Scientist: What is the target, and where does the binder sit?

Colleague: It is a Rap1a immunity protein domain-containing protein from Leisingera sp. ANG-M7, possibly just one domain of it. Our nanobody sits on a mostly helical surface bordered by loops. All structures and binding changes here come from computer predictions, with nothing measured in the lab.

Scientist: Here are the sequences, each numbered sequentially rather than by an antibody scheme.

Target: MIAAALITACSSAAHANNLTGNDLHRMCNQHEGSDLLNSACAFWVIGAWEGMKWGAASVLFVANEGGSAAQINQDVNLILGTCAPESATWEQQTDVFAKYLADHPETRHDSARSLLLASGREAFPCGGTN

Starting nanobody: QVQLVESGGGLVQAGGSLRLSCAASGSISSLNAMGWYRQAPGKERELVAAITNVGITRYADSVKGRFTISRDNAKNTVYLQMNSLKPEDTAVYYCNFERLVLAGGRFYDEEYWGKGTPVTVSS

Modelled complex:
């Protein structure tokens, strides 16, 4: 008689895990006034930057046998290749990423995290050598 | 917030031993170091020994070979085994906890101190 109860929520929606530049472009630039999409953009940018910084700091902490916050900040910036000013807000850095996505449509199929790094390196280079 | 509770100080004869303990409580799941500083009367506070949450140690030259710092991460407790004590080791010994905090895209040092435990080494 009735046995349709096992058609579980499709896990296809649960595994959309490799966010691309296309996904972030929709959230950051094409949210059409949606507070949820605009918030998802900002929080993703903050979370991605902080995660990458903690990852770098964890390696540096072992390699440097500890280290002060001042040394860690400097070394993290050099490892990530981006040196945003101390006064740059998360809102500003989100805007930098959104602009990068708008300006580079040919790259949007790539990983959103790779494009985030590229955007920071373009906007806030750590000074030239050579 | 981190709270530090020190124990193990006291009076001991030269050549003797003491073991200091310091237990940390509160939110401590970050990159950190724990250790001991000391301040003798009329002198500046100085590092004695420190150990990171990953086991990396540092010692003042004046205590190398005599003092051993160790750490139990499960109990968030640091120990200082002080052997071959000398009158110049007489001081108030302070537990120190320092950690990295990430805020606003930058790392900051956050530092906490114990109340101090006196150690007197008599000749």
């Amino acid at each position: 008689m009735i046995a349709a109860a096992l058609i579980t929520a499709c896990s296809s929606a649960a595994h959309a895990n490799n966010l691309t530049g296309n996904d972030l472009h929709r959230m950051c630039n094409q949210h059409e006034g949606s507070d949820l999409l605009n918030s998802a953009c900002a929080f993703w940018v903050i979370g991605a930057w902080e995660g990458m910084k903690w990852g770098a700091a964890s390696v540096l902490f072992v390699a440097n046998e500890g280290g002060s916050a001042a040394q860690i900040n400097q070394d993290v910036n050099l490892i990530l290749g981006t040196c945003a000013p101390e006064s740059a807000t998360w809102e500003q850095q989100t805007d930098v990423f959104a602009k990068y996505l708008a300006d580079h449509p040919e790259t949007r199929h790539d990983s959103a995290r790779s494009l985030l790094l590229a955007s920071g390196r373009e906007a806030f280079p750590c000074g030239g050598t050579n | 917030q981190v709270q530090l509770v020190e124990s193990g100080g006291g009076l001991v004869q030269a050549g003797g031993s003491l073991r200091l303990s310091c237990a940390a409580s509160g939110s401590i799941s970050s990159l950190n170091a724990m250790g001991w500083y000391r301040q003798a009367p009329g002198k500046e506070r100085e590092l004695v020994a420190a150990i990171t949450n990953v086991g990396i140690t540092r010692y003042a030259d004046s205590v190398k070979g005599r003092f051993t710092i160790s750490r139990d991460n499960a109990k968030n407790t640091v120990y200082l085994q002080m052997n071959s004590l000398k009158p110049e080791d007489t001081a108030v010994y302070y537990c120190n906890f320092e950690r990295l905090v990430l805020a606003g895209g930058r790392f900051y040092d956050e530092e906490y101190w114990g109340k101090g435990t006196p150690v007197t080494v008599s000749s």

How do they meet?

Colleague: The binder's Leu31 in CDR1, with Leu100, Leu102 and Phe107 in CDR3, covers a largely nonpolar patch around the target's Trp54, Ala57, Phe61 and Ile72. CDR2 reaches the target's Phe61 and Glu65.

Scientist: What does I56L/L100D do to the binder?

Colleague: It brings a large predicted loss. Ile56 originally touches the target's Glu65, and Leu100 lies against Phe61, Ala69 and Ile72. The mutant has no reliable placement. Burying aspartate's charge in that greasy patch is a plausible cause, though the two mutations aren't separated.

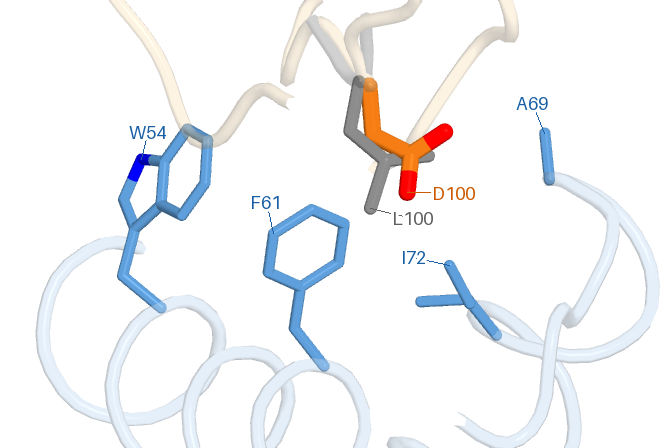
L100D beside the target's Trp54, Phe61, Ala69 and Ile72, with the old side chain gray, the new one orange and target residues blue. In every panel, a dashed line is a polar contact in that particular model; the text goes by what most predictions agree on, which may be fewer bonds.

Scientist: And L31P/R106D?

Colleague: Predicted affinity decreases. Leu31 had covered the target's Trp54, Ala57, Ser58 and Phe61, while Arg106 formed a salt bridge with Glu86. The new arrangement is uncertain, but proline could distort CDR1, and aspartate could repel Glu86.

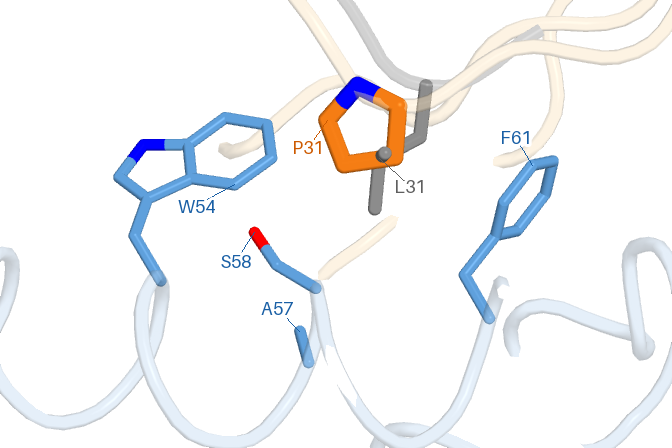
L31P with the target's Trp54, Ala57, Ser58 and Phe61.

Scientist: How about N53Q/V54L/F107Y/D109L?

Colleague: That is predicted to be very damaging, leaving no trustworthy binding geometry. The binder's Asn53 and Val54 only graze the target. Phe107, however, nestles among the target's Lys53, Trp54, Ala57, Ile72 and Asn73, where an added hydroxyl may not fit. Leucine also cannot make Asp109's hydrogen bond to the Ala69 backbone.

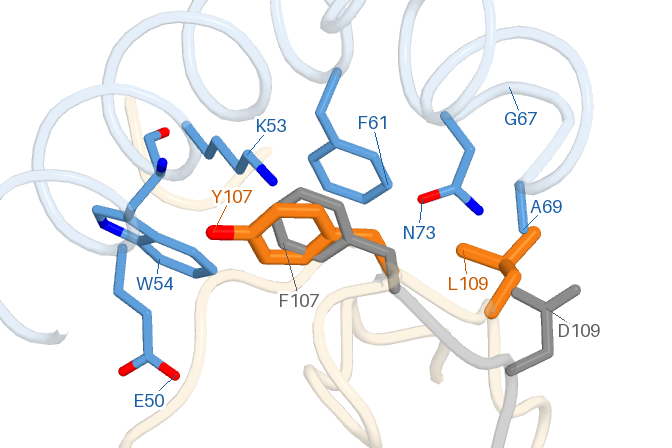
F107Y and D109L near the target's Lys53, Trp54, Ala69 and Asn73.

Scientist: What about I56M/L102Y?

Colleague: It is predicted to be tolerated, with essentially no change. Met56 still meets the target's Glu65. Tyr102 keeps leucine's contacts with Glu50 and Trp54 and adds Lys53, while the binder's Leu100 leaves Phe61. Both positions seem to allow some variety, but the starting design remains the running best.

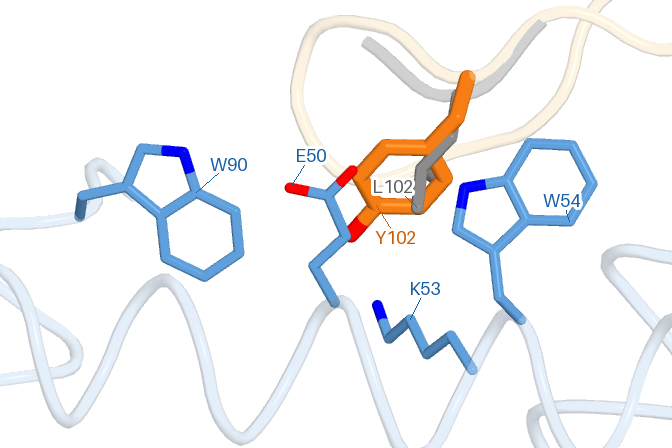
L102Y with the target's Glu50, Lys53, Trp54 and Trp90.

Scientist: What happens with T57P/R106Y?

Colleague: There is a predicted gain, and this becomes the running best. Binder position 57 makes no lasting contact before or after. Tyr106 gives up the salt bridge but still rests on the target's Asn73 and Glu86, and the binder's Tyr108 now hydrogen-bonds to Glu86. That bond could help, as could proline stiffening CDR2.

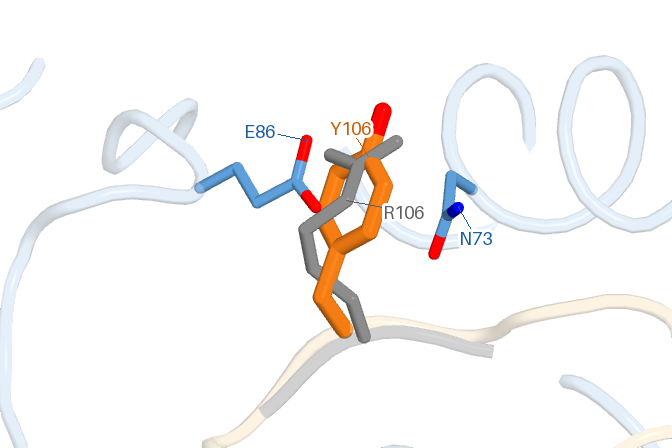
R106Y with the target's Asn73 and Glu86.

Scientist: On that background, L100Y/F107M?

Colleague: Predicted affinity decreases sharply. Both original residues press on the target's Ala69 and Ile72, and the mutant cannot be placed with confidence. Tyrosine may crowd position 100, while flexible methionine may fill Phe107's space poorly.

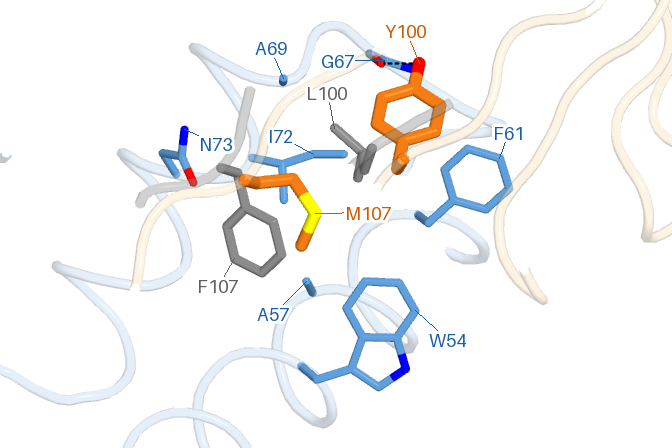
L100Y and F107M among the target's Trp54, Phe61, Ala69 and Ile72.

Scientist: How does L31F/D109Y fare?

Colleague: It is predicted to be damaging. Phe31 loses leucine's hold on the target's Trp54, Ala57, Ser58 and Phe61. Tyr109 hydrogen-bonds to the backbone of Gly67 instead of Ala69 and reaches Ile72. Contacts shift elsewhere too, with the binder's Thr52 leaving Phe61 and Asn32 meeting it, so the larger rings may be displacing the binder.

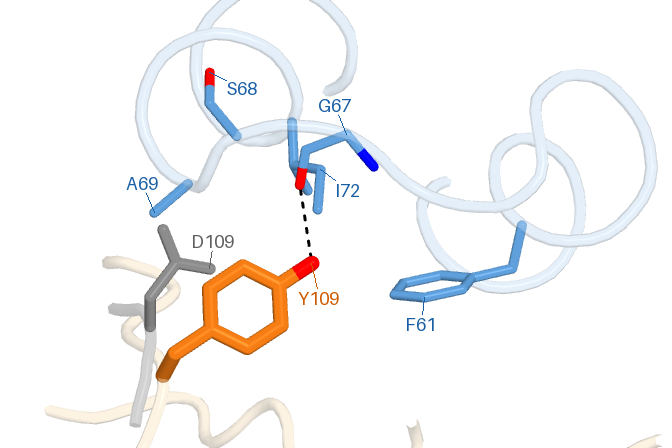
D109Y near the target's Gly67, Ser68, Ala69 and Ile72.

Scientist: And G105S/Y106E/F107L/D109T?

Colleague: The predicted loss is large, and the model finds no dependable pose. This stretch of CDR3 had hydrogen-bonded to the target's Lys53, Asn73 and Ala69. Removing Phe107's ring or putting glutamate near the target's Glu86 could each hurt, but neither is isolated.

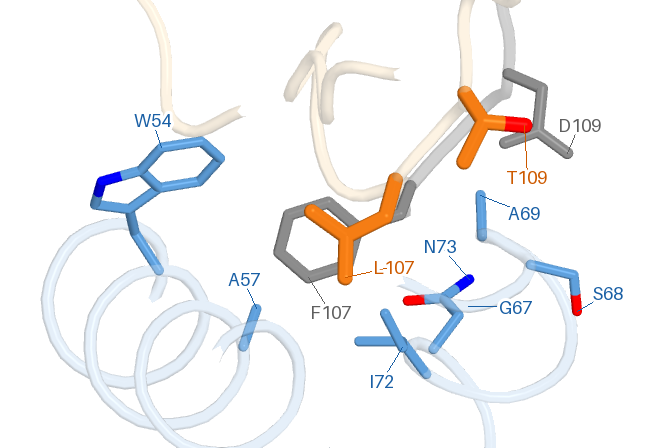
F107L and D109T with the target's Trp54, Ser68, Ala69 and Asn73.

Scientist: What about R58K/Y106R?

Colleague: Predicted affinity is about unchanged, so the running best stands. Neither residue at binder position 58 holds a contact. Arg106 restores the salt bridge to the target's Glu86, while the binder's Tyr108 loses its hydrogen bond there. These look like comparable ways to engage Glu86, which cautions against crediting Tyr106 alone for the earlier gain.

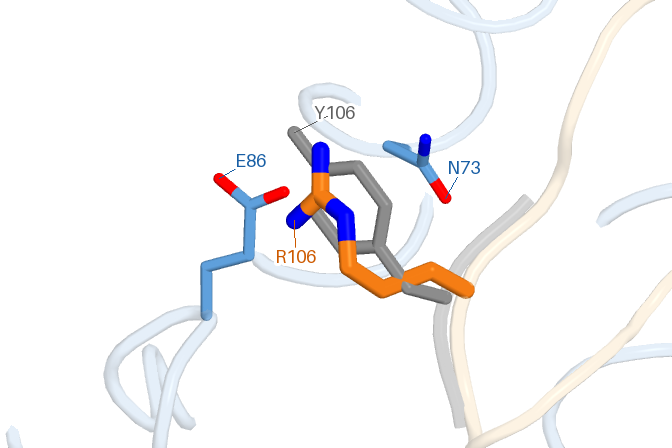
Y106R with the target's Asn73 and Glu86.

Scientist: What does E98H do alone?

Colleague: It is predicted to be advantageous and is carried forward. The binder's Glu98 had no persistent contact, and histidine only brushes the target's Gly67, so contacts explain little. Removing a negative charge near the loop bearing the target's Glu65 might help.

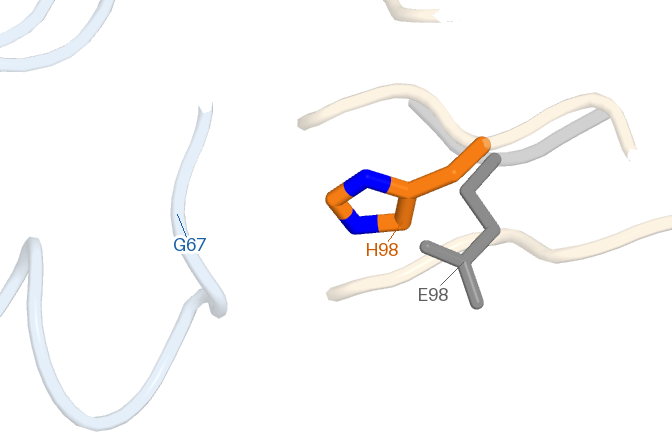
E98H near the target's Gly67.

Scientist: And L100F alone?

Colleague: Predicted affinity decreases. Phenylalanine keeps leucine's contacts with the target's Phe61, Ala69 and Ile72 and adds Gly67 and Ser68. But the binder's Thr52 loses Glu65, and Asp109 loses Ser68. Leucine's shape apparently fits better, even though the ring touches more.

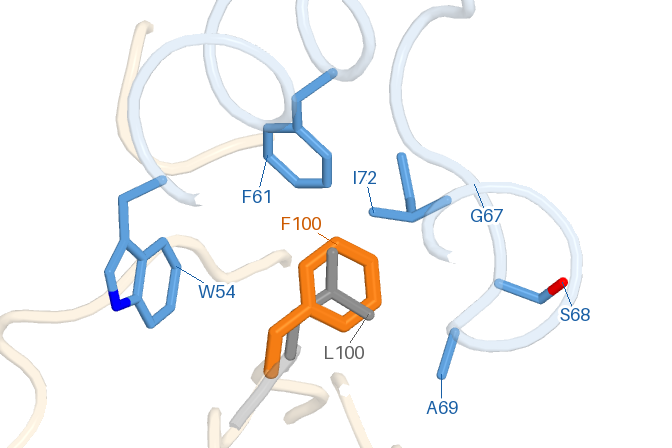
L100F among the target's Phe61, Gly67, Ser68, Ala69 and Ile72.

Scientist: How does S30G/V54F turn out?

Colleague: It gives a predicted gain and becomes the running best. Gly30 drops serine's faint contact with the target's Trp54. The binder's Phe54 settles against the target's Val62, which valine hardly reached. Covering more nonpolar surface is a likely benefit, although glycine may contribute.

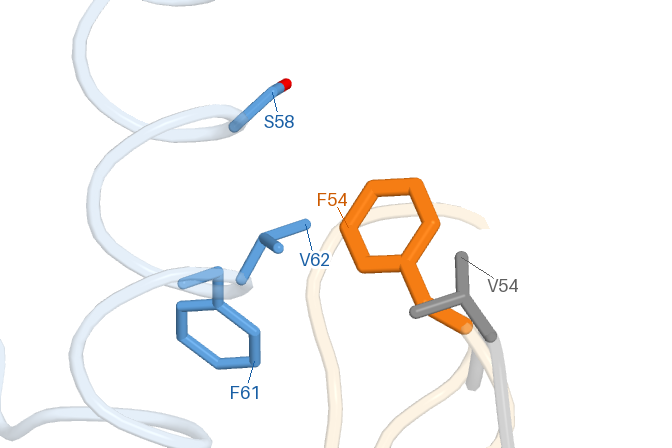
V54F with the target's Ser58, Phe61 and Val62.

Scientist: What about L102V/F107W?

Colleague: This pair is predicted to be severely damaging. The shorter Val102 keeps the target's Trp54 but loses Glu50. Trp107 retains most of phenylalanine's contacts, including the backbone hydrogen bond to Asn73, but loses Lys53. Those modest changes don't fully explain the drop, though tryptophan may be too bulky.

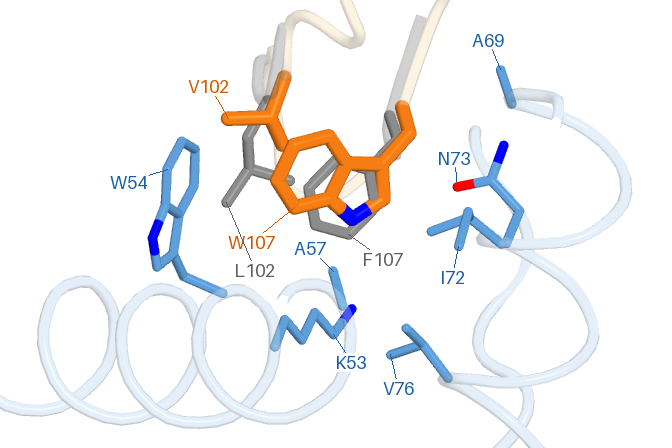
L102V and F107W near the target's Lys53, Trp54, Ile72 and Asn73.

Scientist: And Y106S/F107H?

Colleague: A large predicted loss follows, with no credible placement. Serine is probably too short to replace Tyr106 against the target's Asn73 and Glu86, and histidine brings polarity into Phe107's largely nonpolar surroundings.

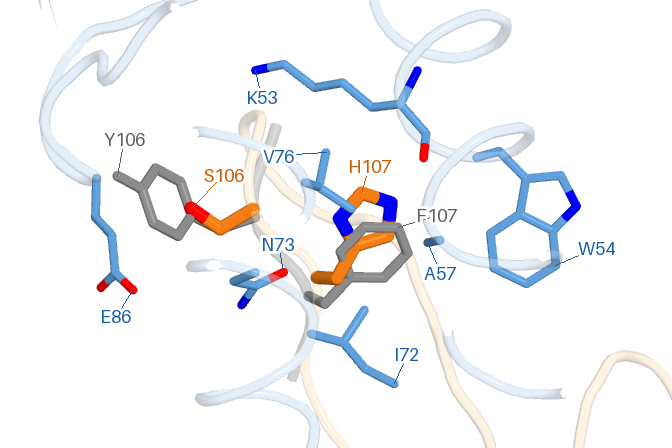
Y106S and F107H with the target's Trp54, Ile72, Asn73 and Glu86.

Scientist: What comes of L31V/A33S/R58K/G105A?

Colleague: Predicted affinity increases, and all four are kept. Val31 retains the target's Trp54 and Phe61 but releases Ala57 and Ser58. Ser33 rests on Phe61, which alanine only skimmed. Lys58 meets Glu65, as arginine does by this stage, and Ala105 preserves glycine's backbone hydrogen bond to Lys53.

Elsewhere, the binder's Phe54, His98 and Leu100 gain the target's Ser58, Phe61 and Trp54, respectively. The loops may be seating more closely, but no single mutation can take the credit.

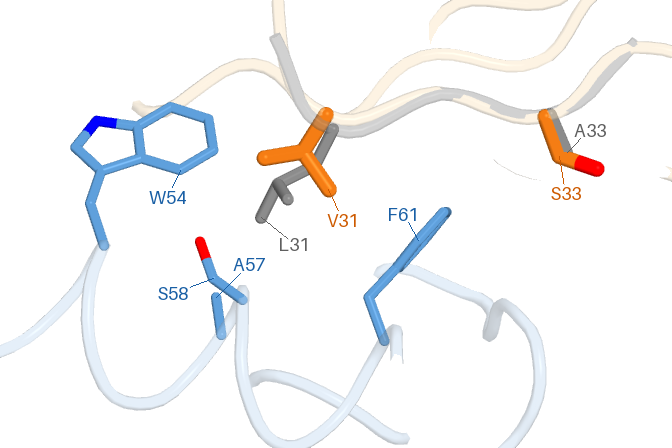
L31V and A33S with the target's Trp54, Ala57, Ser58 and Phe61.

Scientist: And N32D/F54L/K58M/G104D?

Colleague: That is predicted to be highly damaging. Leu54 only grazes the target's Val62, where phenylalanine covered Ser58, Phe61 and Val62. Met58 loses Glu65, and the binder's Val31 comes away from Trp54 and Phe61. Asp32 moves onto Phe61, and Asp104 gains a hydrogen bond to the Trp90 backbone, but these apparently cannot offset the lost packing and perhaps the added negative charge.

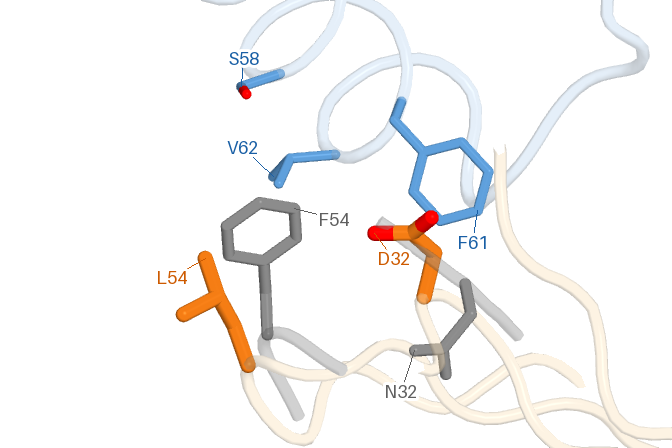
N32D and F54L near the target's Ser58, Phe61 and Val62.

Scientist: Which design is best overall?

Colleague: The one carrying S30G/L31V/A33S/V54F/T57P/R58K/E98H/G105A/R106Y. It shows a large predicted gain over the start, with a confidently modelled interface.

Its sequence: QVQLVESGGGLVQAGGSLRLSCAASGSISGVNSMGWYRQAPGKERELVAAITNFGIPKYADSVKGRFTISRDNAKNTVYLQMNSLKPEDTAVYYCNFHRLVLAGAYFYDEEYWGKGTPVTVSS

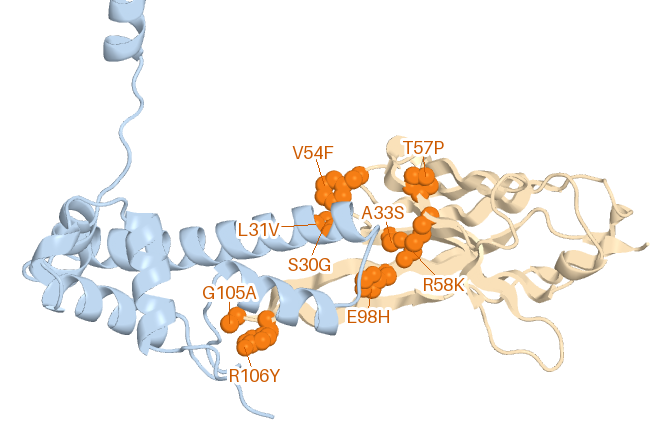
The final complex, with the target pale blue, the binder pale orange and side chains that differ from the start as orange spheres.

Scientist: So what does this target want from a binder?

Colleague: The predictions favor well-fitted nonpolar side chains over the target's Trp54, Phe61 and Ile72. On the binder, that means leucine at 100 and phenylalanine at 107. Every design replacing either fares worse, although only L100F is tested alone. Around them, the favored choices are valine or leucine at 31, phenylalanine at 54 to reach the target's Val62, and leucine or tyrosine at 102.

At the polar edge, they favor tyrosine or arginine at 106 facing the target's Glu86, lysine or arginine at 58 facing Glu65, and histidine over glutamate at 98. The best design also keeps hydrogen bonds from the backbones of binder residues 105 and 107 to the target's Lys53 and Asn73, and from Asp109 to the Ala69 backbone. The predictions argue against new acidic residues at the interface and against larger rings at 31, 100 or 107, even when a substitution adds contacts.